Scientist: The surface this antibody Fv covers on archaeal TATA-box-binding protein is an acid-rich stretch of helices and neighboring loops.

The target sequence is MVEDDDIEIQNVVASATFNQRLPLDRIAIYLENTEYEPEQFPGLVYRLENPKAAALLFGSGKVVCTGTKSPEQAKEATHKIIDELREADVEIDTKPDVTVQNIVASSQLEGTLNQKQ

The starting Fv is VH: DVQLQESGPSLVKPSQTLSLTCSVTGDSVKNQRWSWIRKFPGNRLEYMGFVNSKGVTKYNPSLKSRISITRDTSKNQYYLDLNSVTTEDTATYYCANKRLTYWGQGTLVTVSA VL: DIVLTQSPATLSVTPGNSVSLSCRASQSRKSQLHWYQQKSHESPRLLIKYVDQLESGIPSRFSGSGSGTDFTLSINSVETEDFGMYFCQQIRNMLRTFGGGTKLEIK

Colleague: Structures and outcomes here are model predictions, so experiments might show something different. Numbering is sequential along each chain, with H: for heavy, L: for light and no prefix for the target. Each design is compared with the baseline, the best one so far.

Scientist: L:Met94, in CDR-L3, rests against Tyr30, Ala88 and Asp89, and its backbone hydrogen-bonds to Asp89. What does L:Met94Arg do?

Colleague: Computed binding goes down sharply, and the complex has no reliable pose. Despite the nearby acid, a charged group probably sits badly against Tyr30 and Ala88.

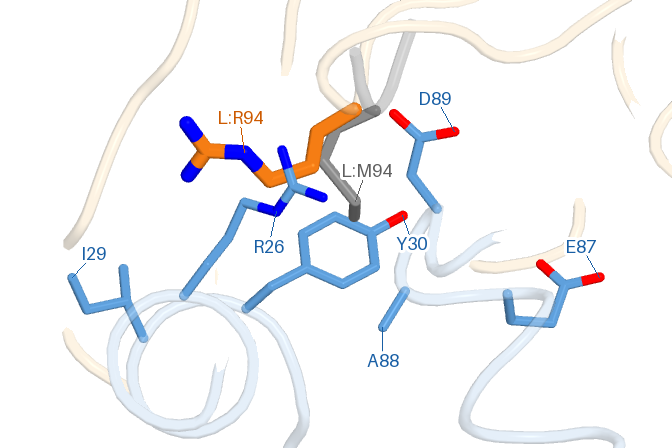
L:Met94Arg near Tyr30, Ala88 and Asp89, with the old side chain gray, the new one orange and target residues blue. Each close-up shows one of several predicted models, with close polar atoms joined by dashes; the text follows the consensus of the predictions, so the two can differ.

Scientist: L:Ile91, in the same loop, leans on Asp89. What about L:Ile91Leu?

Colleague: The calculation favors it, making this the baseline. Leucine still touches Asp89, and L:Ser31 now meets Arg86, though L:Arg29 loses its Asp89 salt bridge and its packing on Glu91. Moving the side chain's branch outward may let the light chain settle differently.

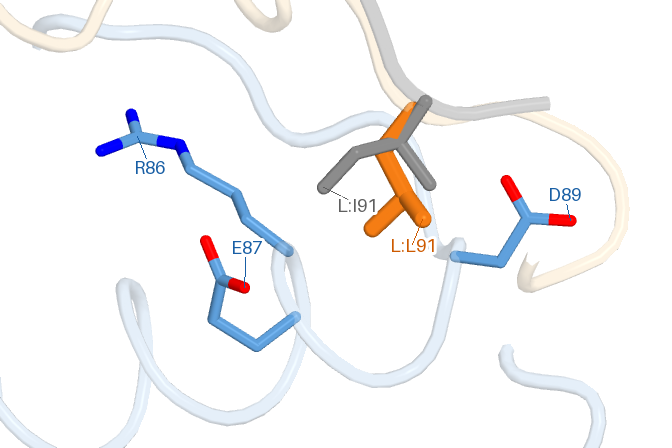
L:Ile91Leu beside Arg86, Glu87 and Asp89.

Scientist: H:Lys98, in CDR-H3, forms salt bridges with Glu32 and Glu84 and lies against Glu87, while L:Leu91 touches Asp89. How do H:Lys98Ser and L:Leu91Pro fare together?

Colleague: They are predicted to destabilize the complex greatly, leaving its geometry uncertain. Serine lacks lysine's charge and reach, and proline may distort CDR-L3. Either could be responsible.

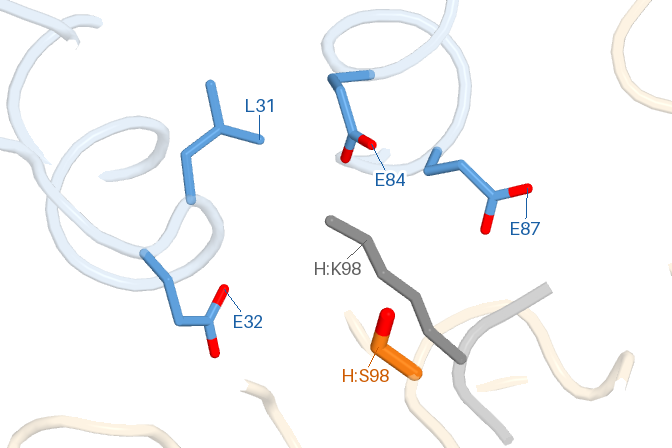
H:Lys98Ser near Glu32, Glu84 and Glu87.

Scientist: Take H:Arg99Tyr with L:Met94Leu. The CDR-H3 arginine pairs with Glu84 and Glu87, and the methionine contacts Tyr30, Ala88 and Asp89.

Colleague: The calculation strongly disfavors the pair. Tyrosine lies against both glutamates and hydrogen-bonds to Glu84, but cannot form salt bridges. Leucine keeps methionine's neighbors. Lost charge may matter, though this design cannot separate the swaps.

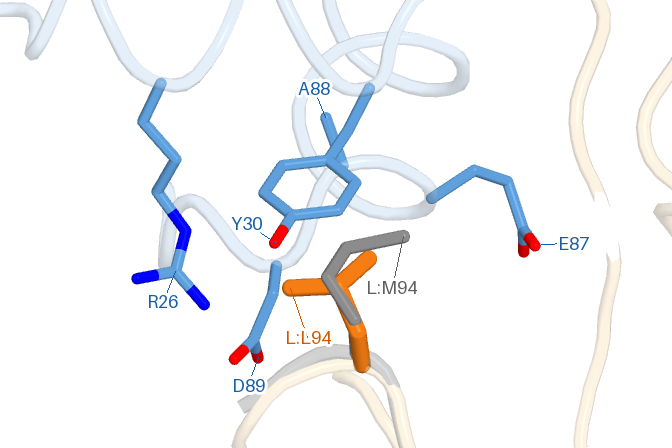
L:Met94Leu near Tyr30, Ala88 and Asp89.

Scientist: H:Lys54, in CDR-H2, hydrogen-bonds to Thr34 and the backbone of Ala28 and Leu31. What if H:Lys54Arg accompanies L:Met94Phe, at that same Tyr30 patch?

Colleague: Computed binding falls a long way. Arginine adds a bond to the Ile29 backbone but gives up Thr34, phenylalanine extends to Arg26, and H:Val56 leaves Ile29. Either bulkier residue might be shifting the fit.

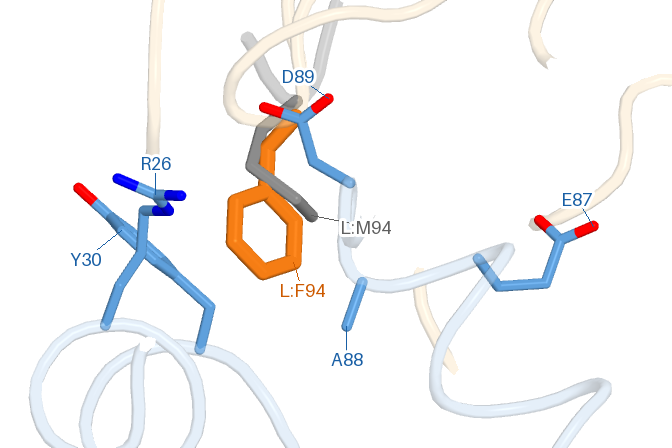
L:Met94Phe near Arg26, Tyr30, Ala88 and Asp89.

Scientist: And L:Met94Phe alone, replacing methionine against Tyr30, Ala88 and Asp89?

Colleague: That also is strongly disfavored by the calculation, so it needs no help from H:Lys54Arg. The ring touches Arg26, Tyr30 and Ala88 but misses Asp89, and L:Ser31 leaves Arg86. A rigid ring probably fits less well than a flexible chain.

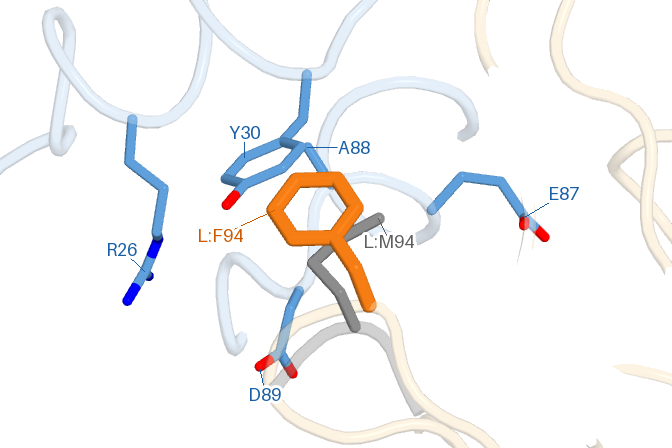
L:Met94Phe with Arg26, Tyr30, Ala88 and Asp89 around it.

Scientist: What about L:Met94Leu by itself, at those same methionine contacts?

Colleague: It is predicted to destabilize the complex substantially. Leucine retains all those neighbors, and only L:Ser31's contact with Arg86 disappears, so the contacts hardly explain a drop this large. Taken with arginine and phenylalanine, it suggests the site prefers a slim, unbranched, uncharged side chain.

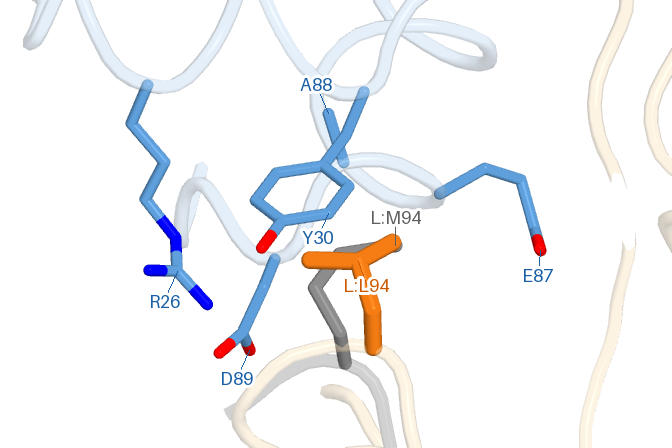
L:Met94Leu beside Tyr30, Ala88 and Asp89.

Scientist: H:Phe50, in CDR-H2, sits against Tyr30. What happens with H:Phe50Asp?

Colleague: Computed binding goes down steeply, with no dependable placement on the target. Aspartate removes the aromatic contact and brings negative charge toward an acidic surface, both plausible costs.

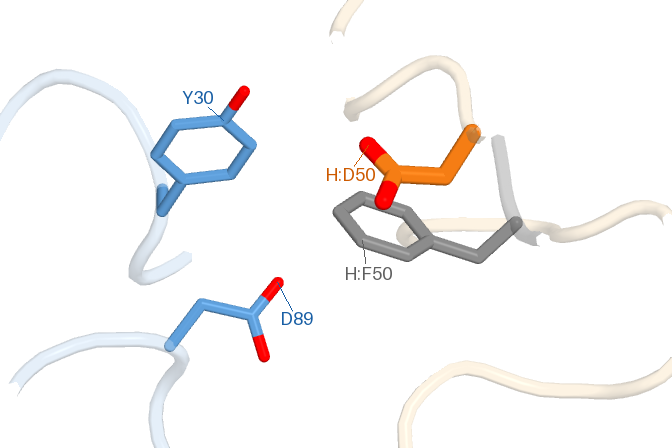
H:Phe50Asp near Tyr30 and Asp89.

Scientist: Next come H:Ser53Arg and L:Tyr50Leu. The CDR-H2 serine only grazes Glu32. The CDR-L2 tyrosine lies against Asp83 and Arg86 and hydrogen-bonds to Glu87.

Colleague: The calculation disfavors them heavily and settles on no clear pose. Leucine cannot supply tyrosine's hydrogen bond, and arginine may crowd its loop, but their separate effects are unknown.

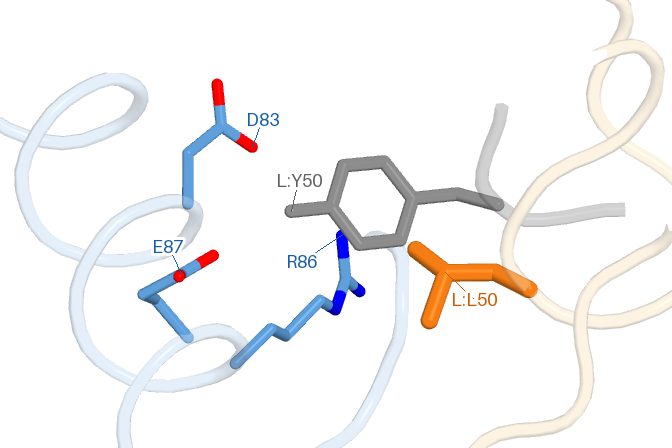
L:Tyr50Leu near Asp83, Arg86 and Glu87.

Scientist: L:Arg29, in CDR-L1, has a salt bridge to Glu91. How does L:Arg29Ala compare?

Colleague: Computed binding goes down. Alanine makes no lasting target contact, and L:Met94 slips off Asp89. L:Lys30 takes over the Glu91 salt bridge, but apparently does not make up for the missing long, positive side chain.

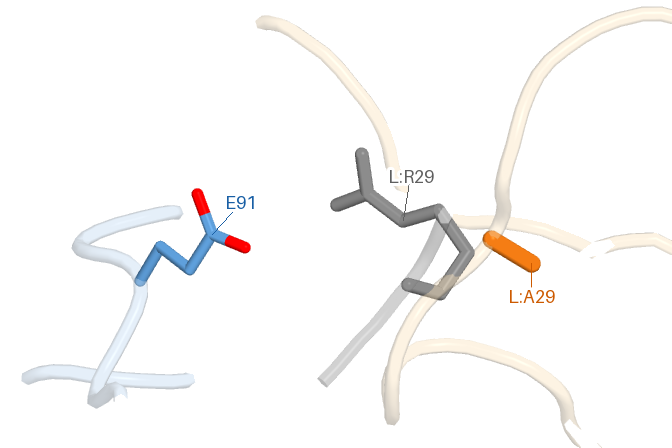
L:Arg29Ala near Glu91.

Scientist: Back at H:Phe50 and its contact with Tyr30, what does H:Phe50Lys give?

Colleague: A large predicted destabilization, without a trustworthy pose. Since both charges fare badly here, losing the nonpolar ring against Tyr30 is the likelier shared cause.

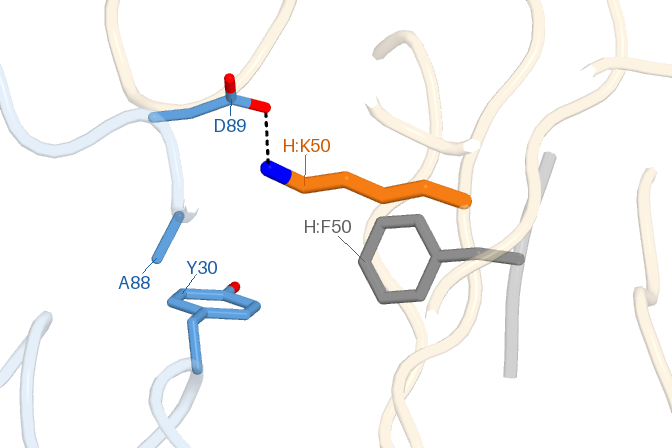
H:Phe50Lys near Tyr30, Ala88 and Asp89.

Scientist: Suppose H:Ser53Gly replaces the serine brushing Glu32, while L:Leu91Ile restores the original residue beside Asp89.

Colleague: Computed binding drops markedly. Glycine's backbone hydrogen-bonds to Glu32, but H:Lys98 loses its salt bridge there. Isoleucine scarcely reaches Asp89, and L:Ser31 parts from Arg86. Undoing the earlier gain probably contributes, while glycine's share is unclear.

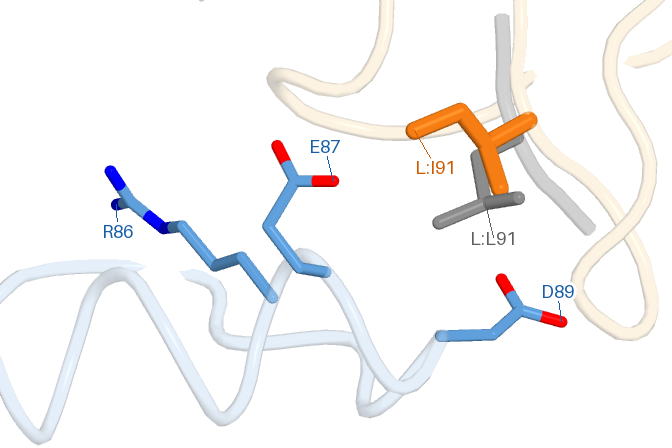
L:Leu91Ile beside Arg86, Glu87 and Asp89.

Scientist: What does H:Lys98Gly do alone, given that lysine's salt bridges to Glu32 and Glu84 and its contact with Glu87?

Colleague: It is disfavored by the calculation. Glycine only skims Glu87, and those bridges vanish. H:Arg33 gains a salt bridge to Glu87 but releases the Tyr30 backbone. This acidic cluster seems to want a positive charge reaching into it.

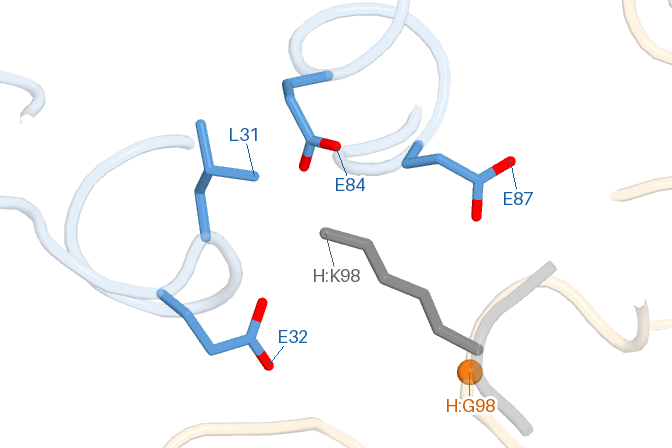
H:Lys98Gly near Glu32, Glu84 and Glu87.

Scientist: H:Arg33, in CDR-H1, hydrogen-bonds to the backbone of Tyr30 and Glu87, and through its own backbone to Glu32. H:Lys58, in CDR-H2, hardly touches Tyr30. What about H:Arg33Gly with H:Lys58Gly?

Colleague: They are predicted to destabilize the complex severely, and the pose is unresolved. I suspect the arginine, which links separate stretches of the target, but neither swap appears alone.

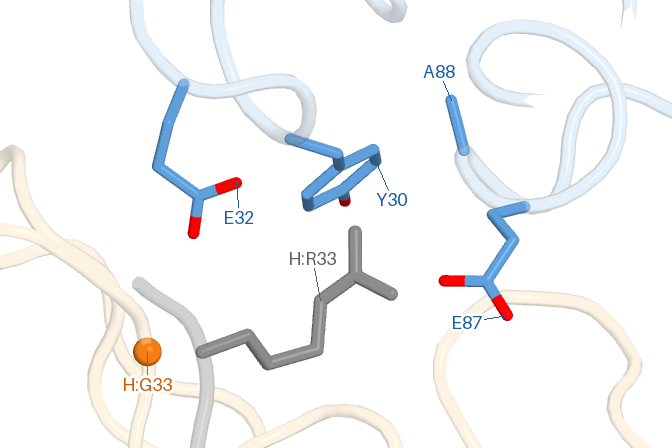
H:Arg33Gly near Tyr30, Glu32 and Glu87.

Scientist: Consider H:Arg99Leu with L:Tyr50Lys. The arginine bridges Glu84 and Glu87, and the tyrosine contacts Asp83, Arg86 and Glu87.

Colleague: Computed binding goes far down. Leucine has only a glancing contact with Glu87. Lysine pairs with Asp83 but abandons tyrosine's other partners, and L:Gln32 loses its bond to the Arg86 backbone. New salt bridges from H:Arg33 to Glu32 and Glu87 apparently cannot offset the combined losses.

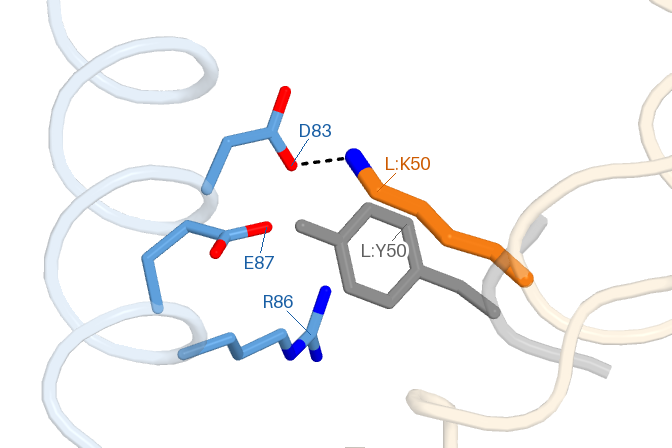
L:Tyr50Lys near Asp83, Arg86 and Glu87.

Scientist: H:Phe50 touches Tyr30, and L:Arg96, in CDR-L3, pairs with Glu87. How do H:Phe50Tyr and L:Arg96Lys do?

Colleague: The calculation disfavors them by a wide margin. Lysine keeps the salt bridge, but the new tyrosine hardly meets Tyr30. Its hydroxyl may displace the ring, or lysine may hold Glu87 less well. Even chemically similar replacements can be costly.

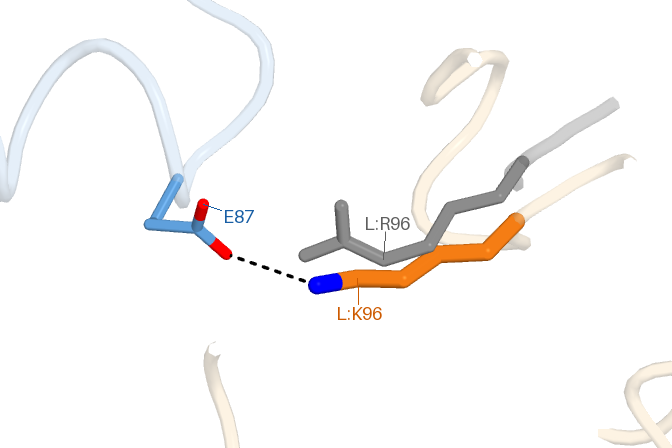
L:Arg96Lys beside Glu87.

Scientist: Now take L:Arg29Lys with L:Gln53Arg. The arginine pairs with Glu91, and the CDR-L2 glutamine just brushes Arg86.

Colleague: They are predicted to stabilize the complex, and both enter the baseline. L:Lys29 bridges to Asp89 and rests on Glu91. L:Arg53 bridges to Asp83, though it lies near the like-charged Arg86, and H:Arg99 loses its Glu87 bridge. Engaging more acids at the rim may help, but neither swap can claim the gain alone.

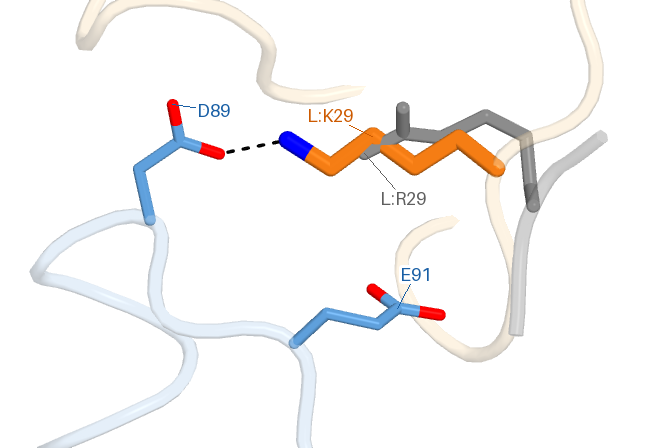
L:Arg29Lys near Asp89 and Glu91.

Scientist: L:Arg92, in CDR-L3, makes only faint contact with Asp89. What does L:Arg92His do?

Colleague: Computed binding goes up, so this becomes the baseline. Histidine's contact is equally faint, and the changes lie elsewhere. L:Lys30 settles against Glu91 and Ile92, and L:Ser31 hydrogen-bonds to the Ile92 backbone. Salt bridges from L:Lys29 to Asp89 and L:Lys30 to Asp93 disappear, as does L:Leu91's contact with Asp89. The benefit seems indirect, perhaps because a smaller residue lets CDR-L1 reposition.

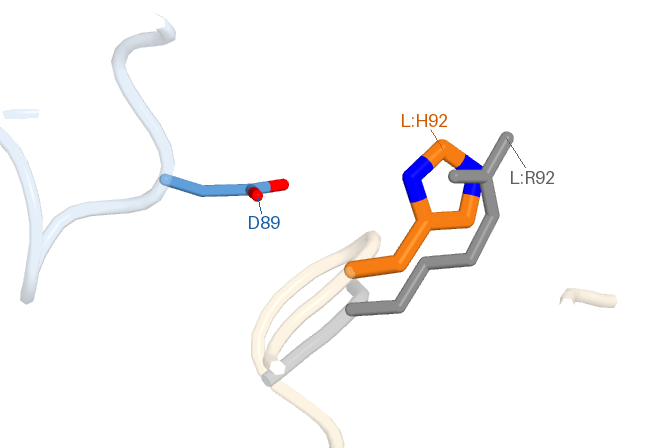
L:Arg92His near Asp89.

Scientist: Which design is best overall?

Colleague: That last one, carrying L:Arg29Lys, L:Gln53Arg, L:Ile91Leu and L:Arg92His. Its computed binding is far above the start's, and its interface is confidently predicted.

Its sequence is VH: DVQLQESGPSLVKPSQTLSLTCSVTGDSVKNQRWSWIRKFPGNRLEYMGFVNSKGVTKYNPSLKSRISITRDTSKNQYYLDLNSVTTEDTATYYCANKRLTYWGQGTLVTVSA VL: DIVLTQSPATLSVTPGNSVSLSCRASQSKKSQLHWYQQKSHESPRLLIKYVDRLESGIPSRFSGSGSGTDFTLSINSVETEDFGMYFCQQLHNMLRTFGGGTKLEIK

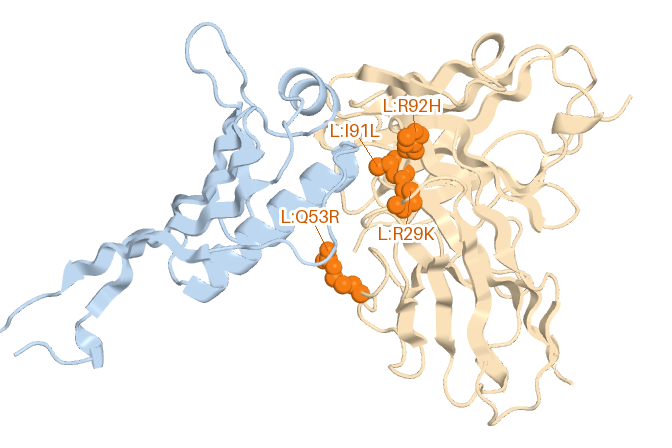
The final complex, with the target pale blue, the binder pale orange and side chains that differ from the start as orange spheres.

Scientist: So what does this target want from a binder?

Colleague: The predictions favor positive side chains facing Glu32, Glu84 and Glu87. Lysine at H:98 has the most direct support, while H:Arg99 and L:Arg96 change only in paired swaps. The same caveat covers H:Arg33 and H:Lys54, which hydrogen-bond to target backbone, and L:Tyr50, which spans Asp83, Arg86 and Glu87.

Around Tyr30 they favor nonpolar shapes: phenylalanine at H:50 and flexible methionine at L:94. At the rim they favor a positive residue at L:29 near Glu91, and possibly arginine at L:53 for Asp83. Leucine at L:91 and histidine at L:92 seem to help CDR-L1 lie along Arg86 and the Ile92 loop.

They argue against charge at H:50 or L:94, branching or a ring at L:94, and trimming away the side chains at H:98 or L:29. On this acidic surface, positive charge appears to pay where it reaches an acid without displacing a close nonpolar contact.